Engineer: The target is a bacterial DUF7660 domain-containing protein: MKLHDLLESVTDEQSFLAFVEALREDREIDATAEKASPSSPYGPTQGGWENVTIESFLESACSWAEDTGFGESQNLSDASPWRKFATFLYLGKIYE

The starting nanobody, numbered sequentially along its chain, is: EVQLVESGGGLVQAGGSLRLSCVASGIDIGGKFMAWYRQPPGNERDWVATIGRYGTNYADSVKGRFTVSRDNAKNTLYLQMNSLEPEDTATYYCWDLEKQIWGQGTLVTVSS

Structure prediction before any mutation:
Amino acid sequence: MKLHDLLESVTDEQSFLAFVEALREDREIDATAEKASPSSPYGPTQGGWENVTIESFLESACSWAEDTGFGESQNLSDASPWRKFATFLYLGKIYE
Amino acid sequence: EVQLVESGGGLVQAGGSLRLSCVASGIDIGGKFMAWYRQPPGNERDWVATIGRYGTNYADSVKGRFTVSRDNAKNTLYLQMNSLEPEDTATYYCWDLEKQIWGQGTLVTVSS
């Protein structure tokens, strides 16, 4: 499952909620894999999670928003609010 | 053993409709994150649709034409495909995210 493919198709509440379910499941799969074979504490997990606490996830999402103008510098100005919010959550996974 | 078995594929003219089924055994698909993928001849598998507990999502190329649904009593995932185009020709697979398993696929051929 490529989360990015789902993210780019987010346009409404239904597709947003489906994306959030996918993001949650992605975290669960990653946590299970990390229990079995821990990654270095200095990089992302096996599944590419940079932020694995609620606090770091939220901080990183907000930092991305501040750094990019809520994605304006990444060509999100014309995206639906649903895609912008889904992107915000996705960046909570991958942004440092 | 967990198995997913797709059916309902076939030959259809452009503009036609088909309903694909994916019967699951060894798992209960109720409330699970499930997906449809397709593999056009000579190409990679492409995501088509997802269904979870709270929502659905579709690739832009199929939005408005395809509908994913499930019947928990029959433990079956469906893909209703309307307004079919030749570009929809592919082998269609269902996929379970939790177990990360694929079905064997069902071939859909759309003639012009």

Analyst: All structures and binding outcomes here are computed predictions, not measurements.

Engineer: What does F33I do? The binder's Phe33, in CDR1, rests against target Met1, Glu21 and Ala22.

Analyst: It scores above the start and becomes the working design. Ile33 lies against target Glu21 and Glu25, and binder Gly55 gains a backbone hydrogen bond to Glu21. The smaller, branched side chain may let the binder settle better against this helix.

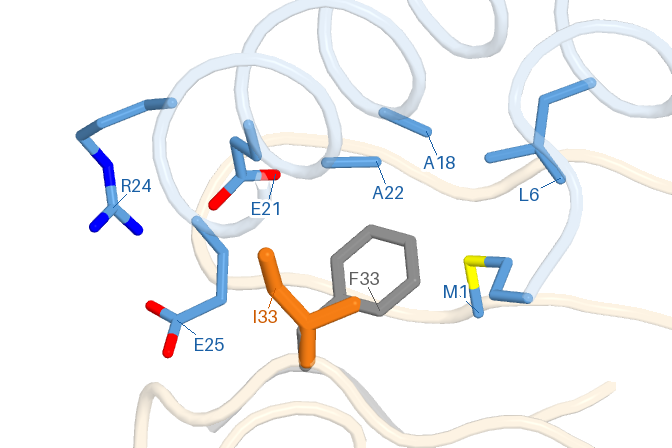
F33I near target Met1, Glu21, Ala22 and Glu25, with the old side chain gray, the new one orange and target residues blue. Throughout, dashed lines are the polar contacts of just the one model drawn; some don't hold up in repeat predictions, and the text doesn't count them.

Engineer: And E98R? Glu98, in the binder's CDR3, only grazes target Glu25.

Analyst: That scores far below the working design, with no reliable placement on the target. Arginine might seem suited to an acidic neighbor, so the contacts leave this unexplained.

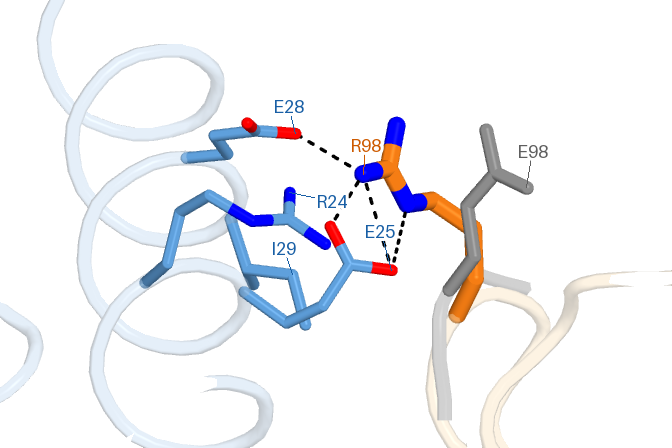
E98R near target Arg24, Glu25, Glu28 and Ile29.

Engineer: Take G52K+T56A, both in CDR2. Binder Gly52 brushes target Glu21, while Thr56 hydrogen-bonds backbone to backbone with target Gln14 and Ser15.

Analyst: The pair scores far below, and its docking is uncertain. Lysine may crowd the interface, but the swaps can't be separated.

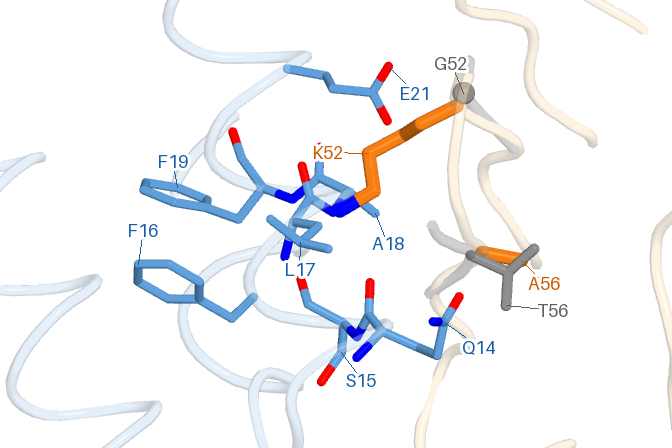
G52K+T56A laid onto the earlier pose, near target Gln14, Ser15, Ala18 and Glu21.

Engineer: What about G55S, at the CDR2 glycine whose backbone bonds to target Glu21?

Analyst: It scores far below the working design, without a dependable binding position. Glycine permits backbone angles that other residues resist, and this loop may need them.

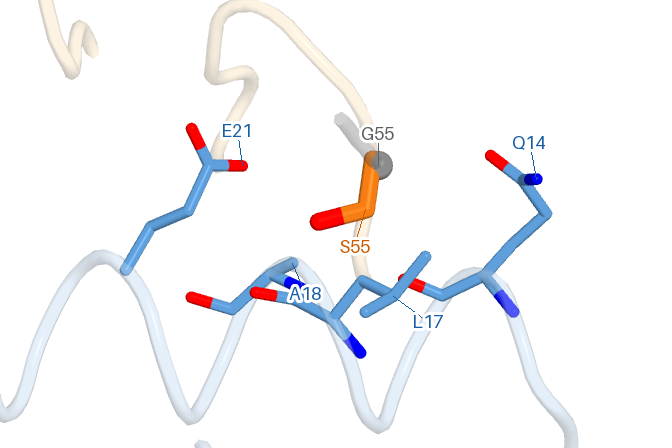
G55S laid onto the earlier pose, near target Leu17, Ala18 and Glu21.

Engineer: How does G52Q+E98D fare? These binder residues lightly touch target Glu21 and Glu25, respectively.

Analyst: Together they score far below, and no clear docking emerges. Either glutamine's bulk or aspartate's shorter reach could be responsible.

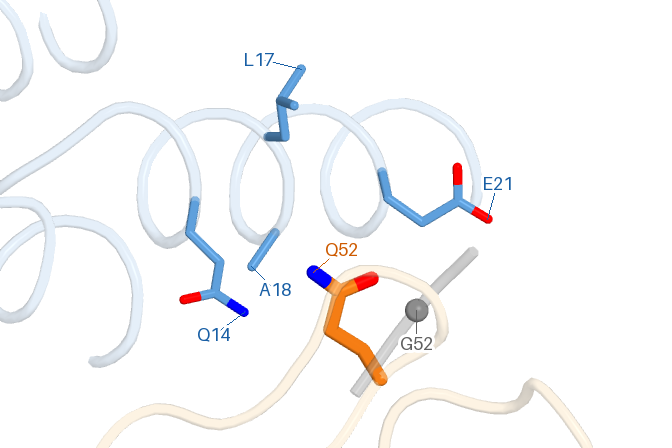
G52Q near target Leu17, Ala18 and Glu21.

Engineer: Next is I33D+G55N. Binder Ile33 meets target Glu21 and Glu25, and Gly55 bonds to Glu21.

Analyst: This round also scores far below, with the complex unresolved. Aspartate could repel those glutamates, though losing the glycine might be enough.

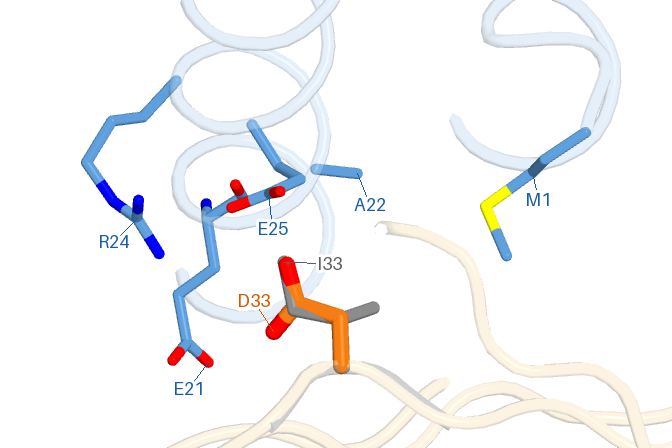
I33D laid onto the earlier pose, near target Glu21, Ala22 and Glu25.

Engineer: And R53N? Arg53, in the binder's CDR2, makes a backbone hydrogen bond to target Glu21.

Analyst: The variant scores far below the working design. Asn53 keeps that bond and adds another to Glu21, while binder Gly55 loses its own. Arginine's positive charge may matter near this acidic surface, even without a modelled salt bridge.

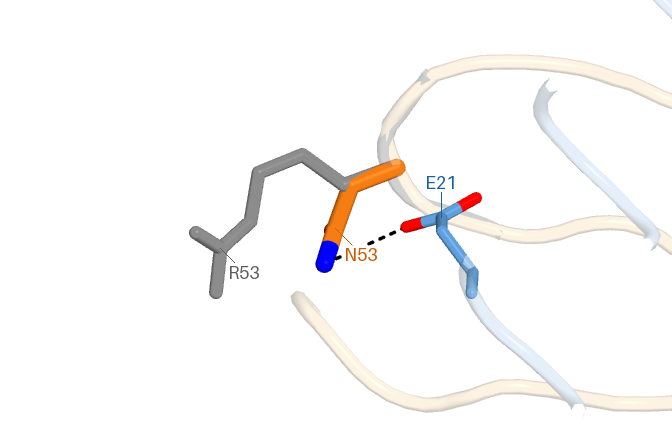
R53N beside target Glu21.

Engineer: What does G55A do to the glycine that bonds with target Glu21?

Analyst: It scores far below, and the binder's position is unreliable. Even a methyl group is poorly tolerated, suggesting a tight space or a glycine-dependent turn.

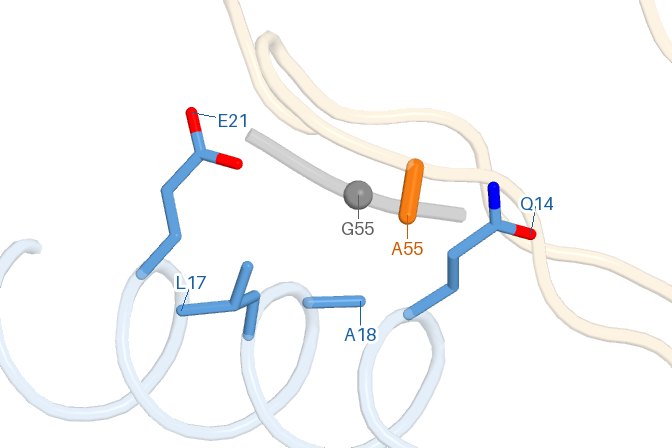
G55A near target Leu17, Ala18 and Glu21.

Engineer: Consider R53G, where the old residue's bond to target Glu21 comes from its backbone.

Analyst: Again the result scores far below, this time without a trustworthy complex. Both replacements of Arg53 remove its charge, and glycine may also loosen the loop.

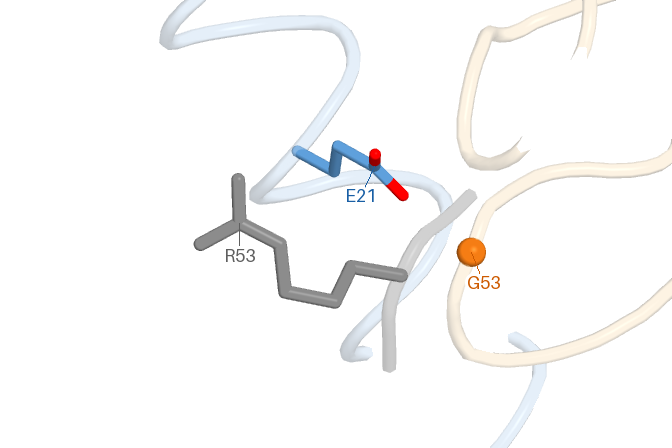
R53G beside target Glu21.

Engineer: How about Q100L? The binder's Gln100, in CDR3, just reaches target Ile29.

Analyst: Leucine scores far below glutamine and leaves the docking in doubt. A hydrophobic partner for Ile29 sounds reasonable, and such a slight contact doesn't explain the drop.

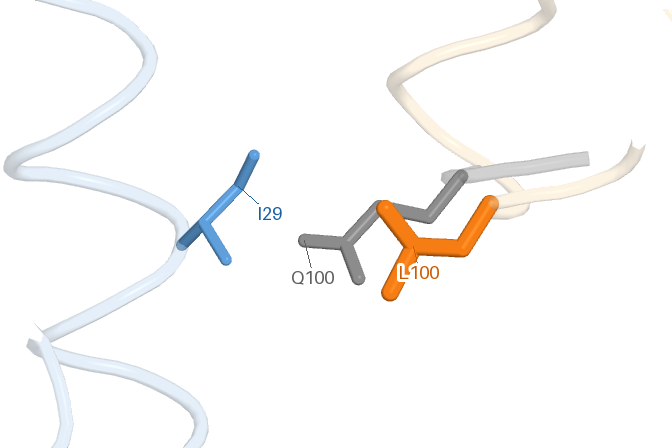
Q100L laid onto the earlier pose, near target Ile29.

Engineer: What of G55P+L97I? Binder Gly55 bonds to target Glu21, and Leu97, in CDR3, sits against target Met1, Glu25 and Ile29.

Analyst: The combination scores far below, with no settled arrangement. Proline restricts the backbone and lacks an amide hydrogen to donate, so it may mask any effect of isoleucine.

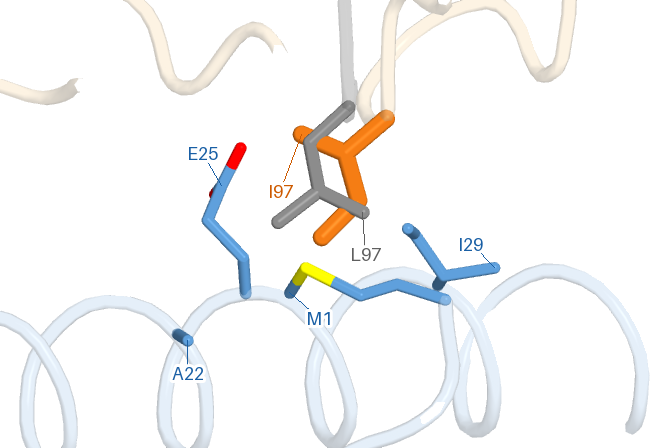
L97I near target Met1, Ala22, Glu25 and Ile29.

Engineer: And L97M, at that same leucine against target Met1, Glu25 and Ile29?

Analyst: It scores far above the working design and replaces it. Met97 keeps those contacts and also reaches target Ala22 and Asp26. Its longer, flexible, unbranched side chain probably follows this surface more closely.

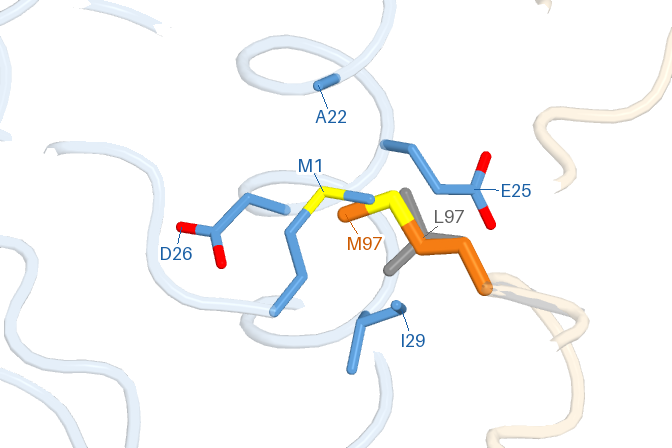
L97M among target Met1, Ala22, Glu25, Asp26 and Ile29.

Engineer: What does G52A do, given the glycine's faint contact with target Glu21?

Analyst: It scores about level and isn't kept. Ala52 sits more fully against Glu21, but binder Gly55 loses its bond to Glu21, and framework Lys63 its bond to target Thr11. The changes may offset each other.

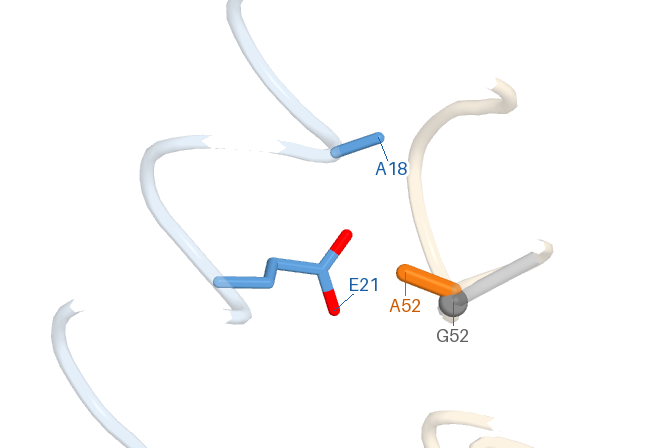
G52A near target Ala18 and Glu21.

Engineer: Now G55S+T56S. The binder's backbone here bonds to target Glu21, Gln14 and Ser15.

Analyst: These score far below the working design, with no credible docking. G55S alone did likewise earlier, so little can be inferred about Ser56.

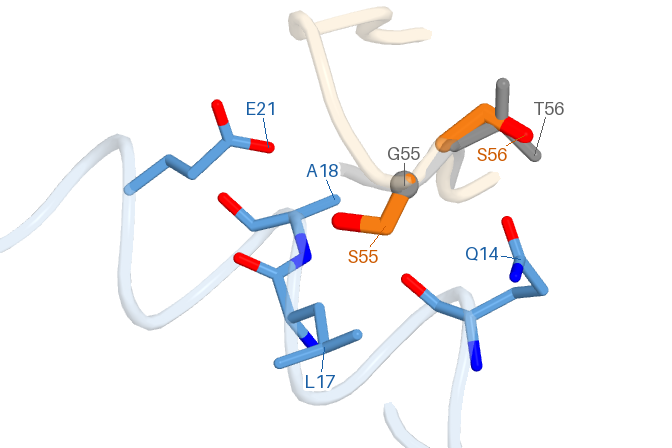
G55S+T56S laid onto the earlier pose, near target Gln14, Leu17, Ala18 and Glu21.

Engineer: And T56N, at the threonine paired with the backbone of target Gln14 and Ser15?

Analyst: The two versions score about even, so threonine stays. Asn56 preserves those bonds, which plausibly depend little on the side chain.

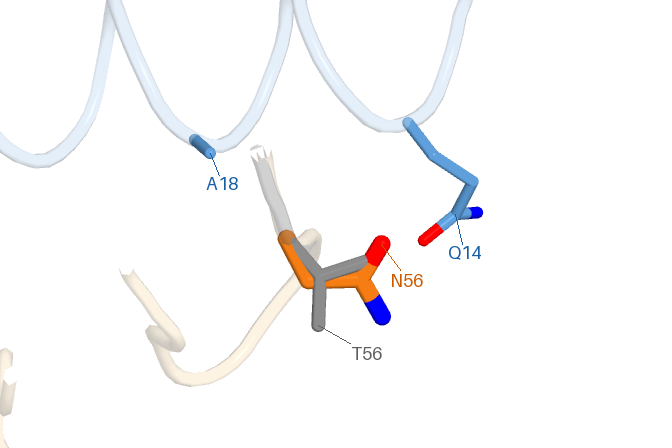
T56N near target Gln14 and Ala18.

Engineer: What happens with G52A+N57I? Binder Gly52 skims target Glu21. Asn57, also in CDR2, bonds to the backbone of target Leu6 and touches Ser9 and Ser15.

Analyst: This pair scores above the working design, and both swaps are kept. Ala52 meets Glu21, and Ile57 nestles among target Leu6, Ser9, Val10, Ser15 and Ala18. Binder Thr50 shifts from target Leu6 to Met1, and the Gly55 and Lys63 bonds to Glu21 and Thr11 disappear again. Since G52A alone made no difference, isoleucine likely drives the gain, filling a partly hydrophobic patch better than asparagine.

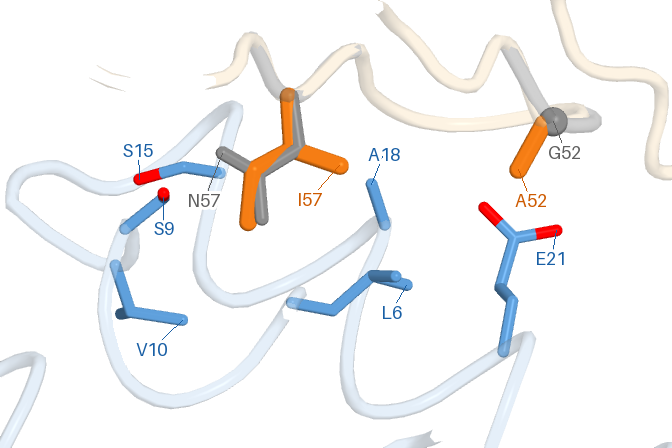
G52A+N57I near target Leu6, Ser9, Val10, Ser15, Ala18 and Glu21.

Engineer: How about I33Y? The binder's Ile33 lies along target Glu21 and Glu25.

Analyst: Tyrosine scores far below. It touches target Met1, Glu21 and Ala22, as the original phenylalanine did, and binder Thr50 loses contact with Met1. Both rings do worse than isoleucine, perhaps because of their bulk.

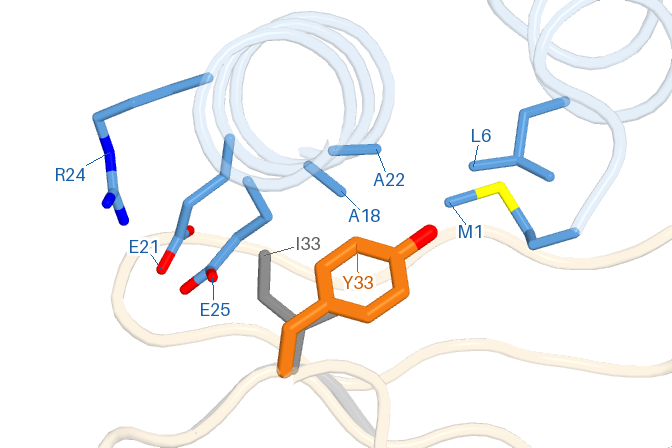
I33Y near target Met1, Glu21, Ala22 and Glu25.

Engineer: And Y54M? Tyr54, in the binder's CDR2, rests on target Leu17 and Glu21 and bonds to Glu21 through its backbone.

Analyst: It scores about the same, so tyrosine remains. Met54 keeps all those contacts, suggesting the ring is dispensable.

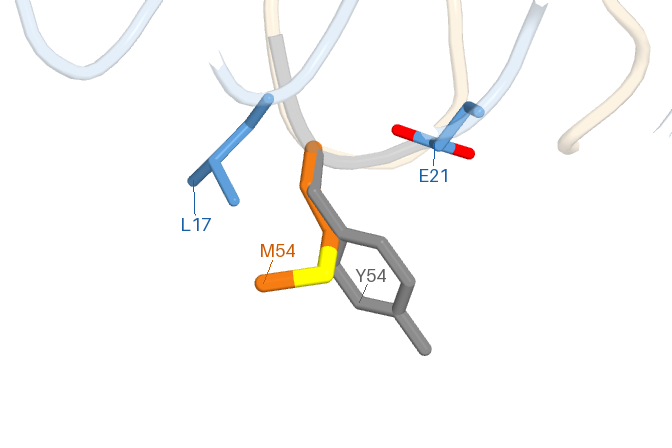
Y54M near target Leu17 and Glu21.

Engineer: Which design is best overall?

Analyst: The one carrying F33I+G52A+N57I+L97M, which scores far above the start and has a confidently predicted interface: EVQLVESGGGLVQAGGSLRLSCVASGIDIGGKIMAWYRQPPGNERDWVATIARYGTIYADSVKGRFTVSRDNAKNTLYLQMNSLEPEDTATYYCWDMEKQIWGQGTLVTVSS

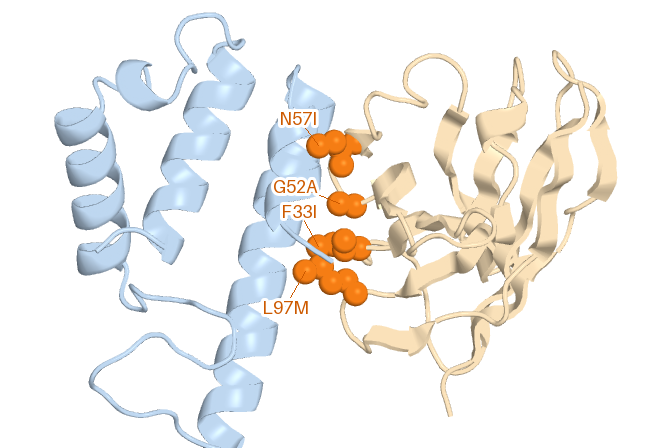
The whole final complex, with the target pale blue, the binder pale orange and side chains that differ from the start as orange spheres.

Engineer: So what does this target want from a binder?

Analyst: The predictions favor well-fitted nonpolar side chains against its helices. That means isoleucine at binder position 33 beside target Glu21 and Glu25, isoleucine at 57 by target Leu6, Val10 and Ala18, and flexible methionine at 97, reaching from target Met1 to Ile29.

They also favor preserving the CDR2 backbone, with Arg53 and Tyr54 bonding to target Glu21 and Thr56 to target Gln14 and Ser15. Position 54 accepts methionine, 56 accepts asparagine, and 52 takes glycine or alanine. Binder Trp47, Tyr58 and Lys63 hold the target's Asp5 to Ser9 stretch, and Thr50 and Trp95 meet target Met1, though none of these binder positions was varied.

The predictions argue against rings at 33 and against replacing Gly55 or Arg53. Long side chains at 52 are suspect, but appear only in paired swaps. Glu98 and Gln100 are best left alone, despite their slight contact with the target.